# A minibinder against UPF0122 protein EII17_02085

The target is UPF0122 protein EII17_02085, from Eubacteriales.

Target sequence: MEDFVRKSLLFDFYGELLTERQREVYRKYHAEDLSLGEIAEEYQVSRQAIYDLLKRCDKQLENYEQRLQLLSRFAAQKEKILQIRRLAEMQHSPEMTAIFKLTSEILDEL

Starting binder: GVEELKELIEEAVENPRIYKKFQLALYKAVRKEQEKIKEEKGDGEDADDELIEKASKIVSEFAKILQESGISNPESLLKLLQ

All structures and outcomes here are computed rather than measured, so real binding may differ.

## Along the binder's first helix

The first variant makes I9A and Q34M in the starting binder, our initial working design, and computed binding drops sharply. Binder Ile9 rests against target Ile84 and Thr103, whereas binder Gln34 only grazes the surface. Lost hydrophobic bulk is a plausible cause, but the variant cannot be placed reliably.

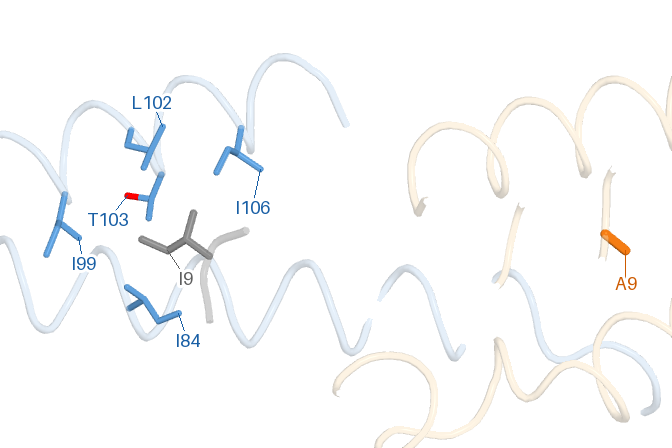
I9A laid onto the earlier pose, with the old side chain gray, the new one orange, and target residues including Ile84 and Thr103 blue. Dashes in these pictures mark polar contacts in a single prediction; the text goes by what most predictions agree on, which may be fewer bonds.

L26I with R31D also makes the modelled interaction much weaker. Binder residue 26 keeps target Leu17 and adds Leu68, but residue 31 loses its salt bridge to target Glu16. Putting an acid near that glutamate seems the likelier problem.

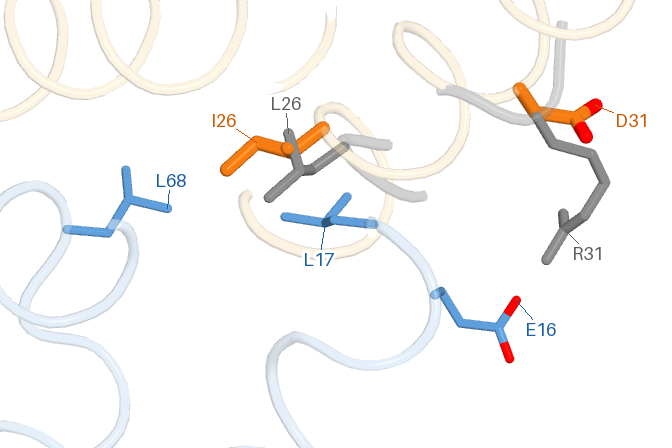
L26I and R31D with target Glu16, Leu17 and Leu68.

Together, Y27M and V59Y are predicted to destabilize the complex severely. Binder Tyr27 hydrogen-bonds to the backbone of target Asp12 and Phe13 and lies against Phe13, Glu16 and Leu17. Val59, on the binder's second helix, sits among target Tyr64, Arg67 and Leu68. Removing one ring or crowding in another could be responsible, though the new pose is too uncertain to tell.

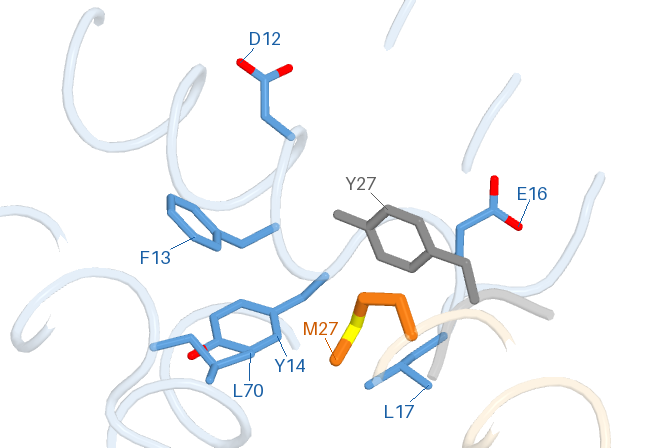
Y27M with target Asp12, Phe13, Glu16 and Leu17.

With Y27F and Q34R, computed binding stays about level, and neither is kept. Binder Phe27 preserves the ring contacts without the hydrogen bonds, suggesting that the hydroxyl is dispensable. Binder Arg34 may compensate, however, by bonding to the backbone of target Glu16 and Leu18, albeit near the target's like-charged Arg23.

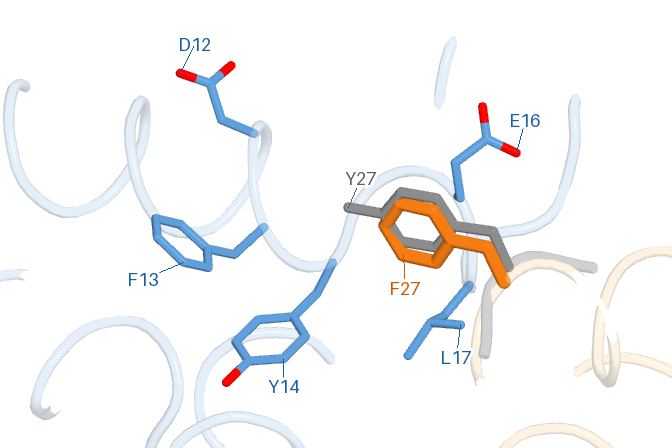
Y27F with target Phe13, Glu16 and Leu17.

Pairing Y27N with D48N is expected to reduce affinity greatly. Asparagine is small and polar, probably a poor replacement for the ring, while binder Asp48 normally touches target Thr19. No dependable pose emerges to show either new side chain's contacts.

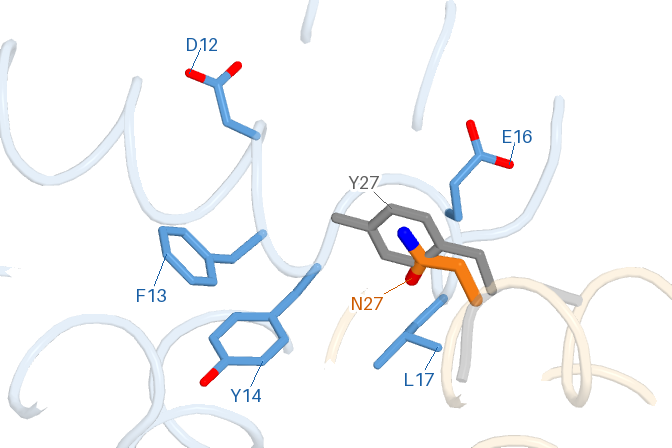
Y27N with target Asp12, Phe13, Glu16 and Leu17.

## The second helix and its neighbours

The modelled interaction gets far weaker with L8F and D48N. Binder Leu8 touches target Ile84, but phenylalanine finds no stable partner, perhaps because it fits poorly. Binder Asn48 still meets target Thr19, so any cost of neutralizing it is not apparent from the contacts.

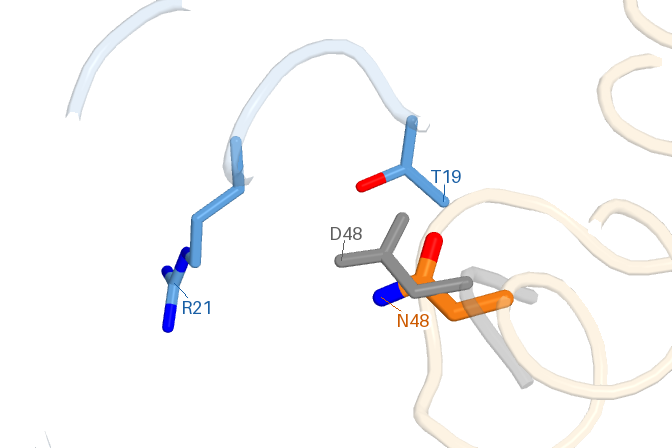
D48N with target Thr19 and Arg21.

Combining D49N, S56D and F62Y makes computed binding go up, and this becomes the working design. Binder Asp56 turns serine's hydrogen bond with target Arg67 into a salt bridge and retains the backbone hydrogen bond. Binder Asn49 gives up a salt bridge to target Arg56, and binder residue 62 hardly reaches target Leu68 either way. The new charge pair is the likeliest benefit, though it is not tested alone.

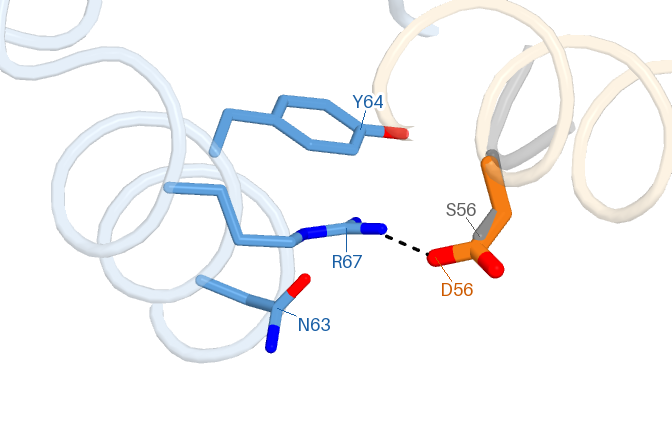
S56D with target Asn63, Tyr64 and Arg67.

A variant carrying Y27H, D48A and S60D is predicted to destabilize the complex. Binder His27 keeps a hydrogen bond to the target's Phe13 backbone but loses Leu17, and binder Ala48 scarcely reaches target Thr19. These losses may outweigh the salt bridge that binder Asp60 now makes with target Arg67.

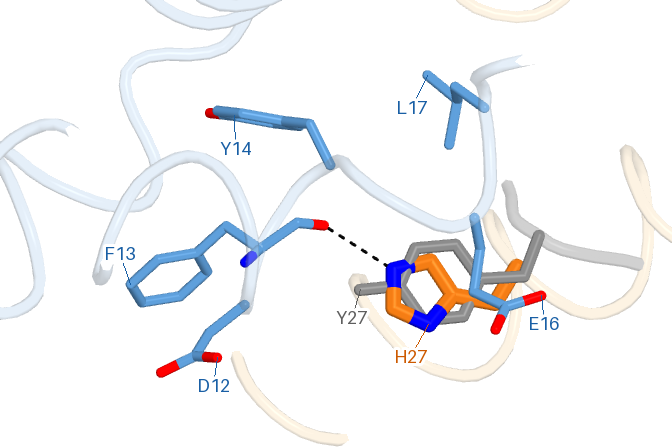
Y27H with target Phe13, Glu16 and Leu17.

## Nonpolar and charged contacts on both helices

Computed binding goes down with L5R, F22I and R31E. Binder Leu5 nestles against target Ile84, Met96 and Ile99, a greasy patch that arginine fails to engage. Binder Ile22 holds target Leu70 but lets go of Leu68, and binder Glu31 cannot pair with target Glu16. Any of these could contribute.

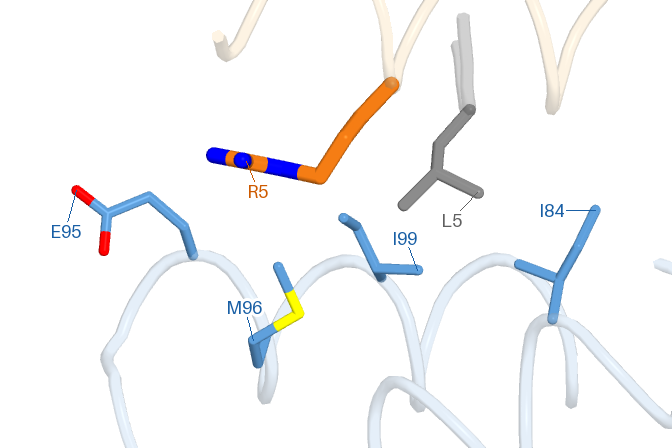
L5R with target Ile84, Met96 and Ile99.

E11L plus D48N is expected to reduce affinity. Binder residue 11 only skims target Gln77 before and after, while binder Asn48 largely withdraws from target Thr19. Suspicion falls again on position 48, although these small shifts explain little.

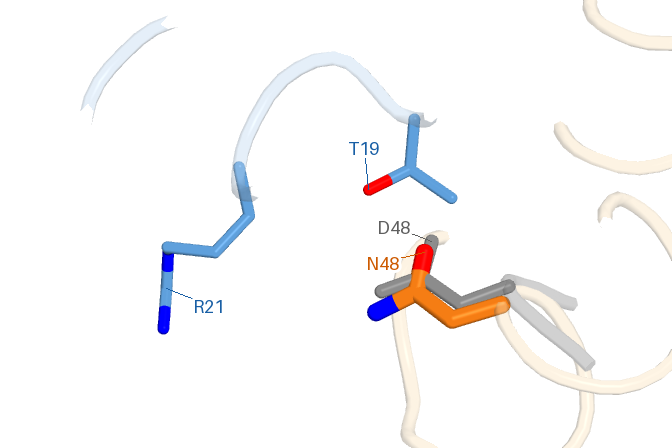
D48N beside target Thr19 and Arg21.

R31A, V59I and S60A together weaken the modelled interaction. The alanines remove the salt bridge to target Glu16 and a hydrogen bond to target Arg67, which also loses its backbone hydrogen bond with binder Asp56. Binder Ile59 extends to target Leu17, apparently without making up the difference.

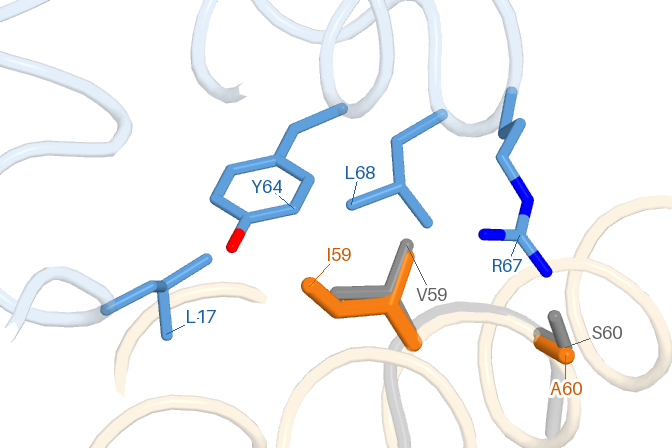
V59I and S60A with target Leu17, Tyr64, Arg67 and Leu68.

P16I with L51K is predicted to stabilize the complex, and both substitutions join the working design. Where binder Pro16 touches only target Gln77, isoleucine also reaches Phe74 and Leu110. Binder Lys51 simply keeps leucine's contact with target Thr19, so the added hydrophobic coverage at position 16 is the more plausible explanation.

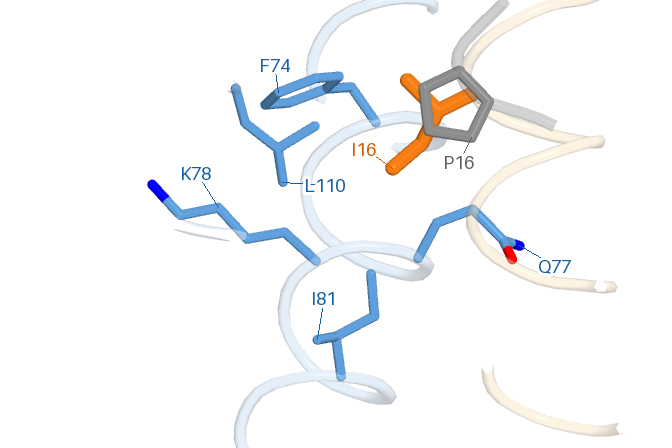
P16I with target Phe74, Gln77 and Leu110.

The set V2A, E11D and A63V leaves predicted affinity essentially unchanged and is not adopted. Binder residue 2 still meets target Glu95, and binder residue 11 stays peripheral. Binder Val63 adds target Leu68 to its Arg67 contact, with no evident net benefit.

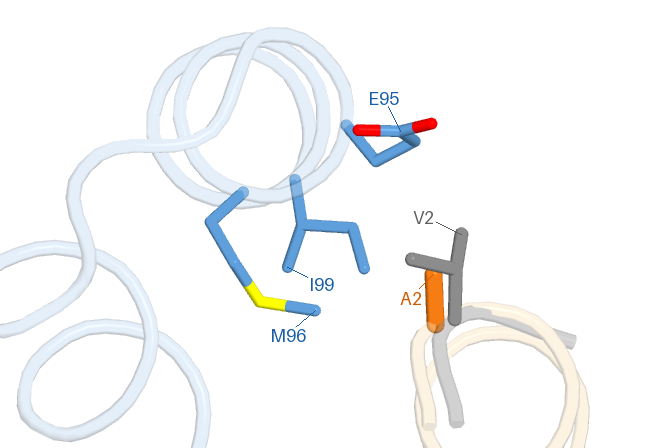
V2A with target Glu95, Met96 and Ile99.

With Y19H, L26H and N49K, computed binding falls steeply. Binder Tyr19 leans on target Arg73 and binder Leu26 on target Leu17, and neither histidine maintains the contact. Binder Lys49 has no lasting partner either. A polar ring probably suits the Leu17 surface badly, and lysine may be repelled by target Arg56.

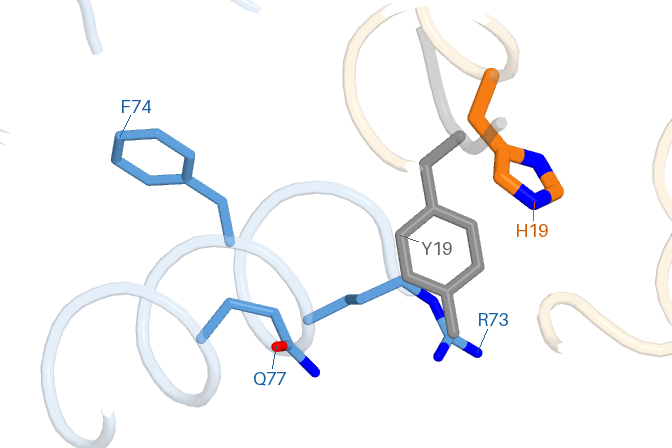
Y19H with target Arg73, Phe74 and Gln77.

N15D and V59A make little difference to the modelled interaction, so the working design stands. Binder Asp15 touches target Gln77 without asparagine's hydrogen bond, and binder Ala59 retains only target Tyr64. Binder Leu26 now reaches target Leu68, which may offset some lost packing.

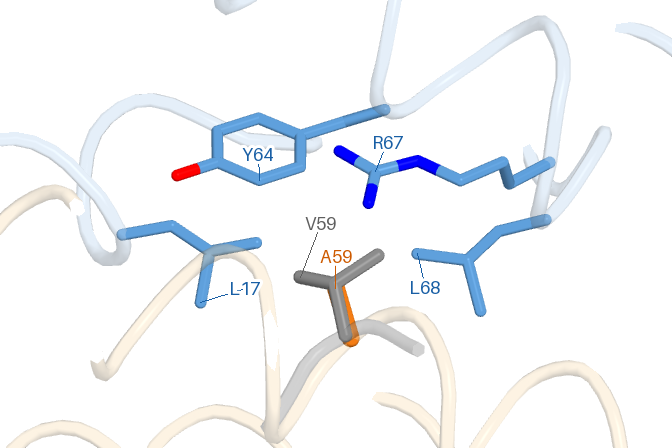
V59A with target Tyr64, Arg67 and Leu68.

After V2P and R31K, computed binding is about the same, and neither is carried forward. Binder Pro2 touches target Met96 as well as Glu95. Binder Lys31 preserves the salt bridge to target Glu16, suggesting that positive charge matters more here than arginine's shape.

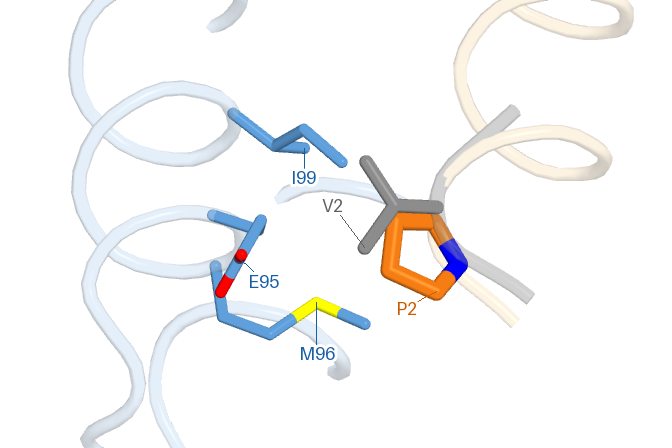
V2P with target Glu95, Met96 and Ile99.

## The whole interface

The best design overall carries P16I, D49N, L51K, S56D and F62Y, which together are expected to enhance affinity greatly over the start.

Final binder: GVEELKELIEEAVENIRIYKKFQLALYKAVRKEQEKIKEEKGDGEDADNEKIEKADKIVSEYAKILQESGISNPESLLKLLQ

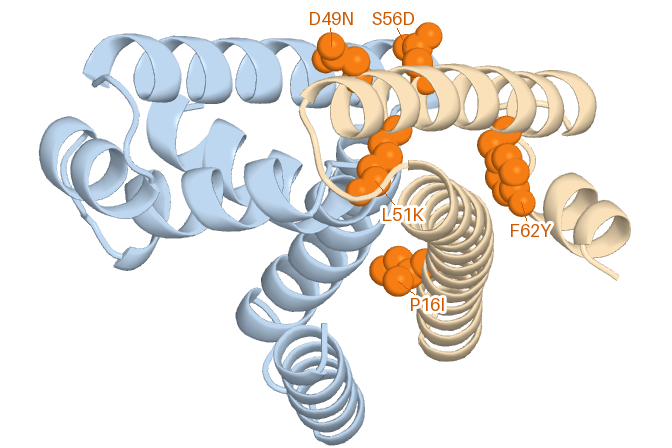
The final complex, with the target pale blue, the binder pale orange and side chains that differ from the start as orange spheres.

Because every variant combines substitutions, the preferences of single positions remain inferences. On the binder's first helix, the predictions favor a long hydrophobic face. Leu5 and Ile9 cover the patch around target Ile84, Ile16 reaches target Phe74 and Leu110, Phe22 meets target Leu68 and Leu70, and Leu26 lies on target Leu17. Binder position 27 does best with tyrosine or phenylalanine against target Phe13.

They also favor complementary charges: arginine or lysine at binder position 31 for target Glu16, and aspartate at binder position 56 for target Arg67. The binder's Asp48 and Ser60 look worth keeping, since every variant replacing either loses computed binding, while its positions 2 and 63 tolerate modest changes and 59 accepts alanine. The changes to avoid, on these predictions, are shrinking the first helix's hydrophobic anchors, making them polar or charged, and removing the positive charge opposite target Glu16.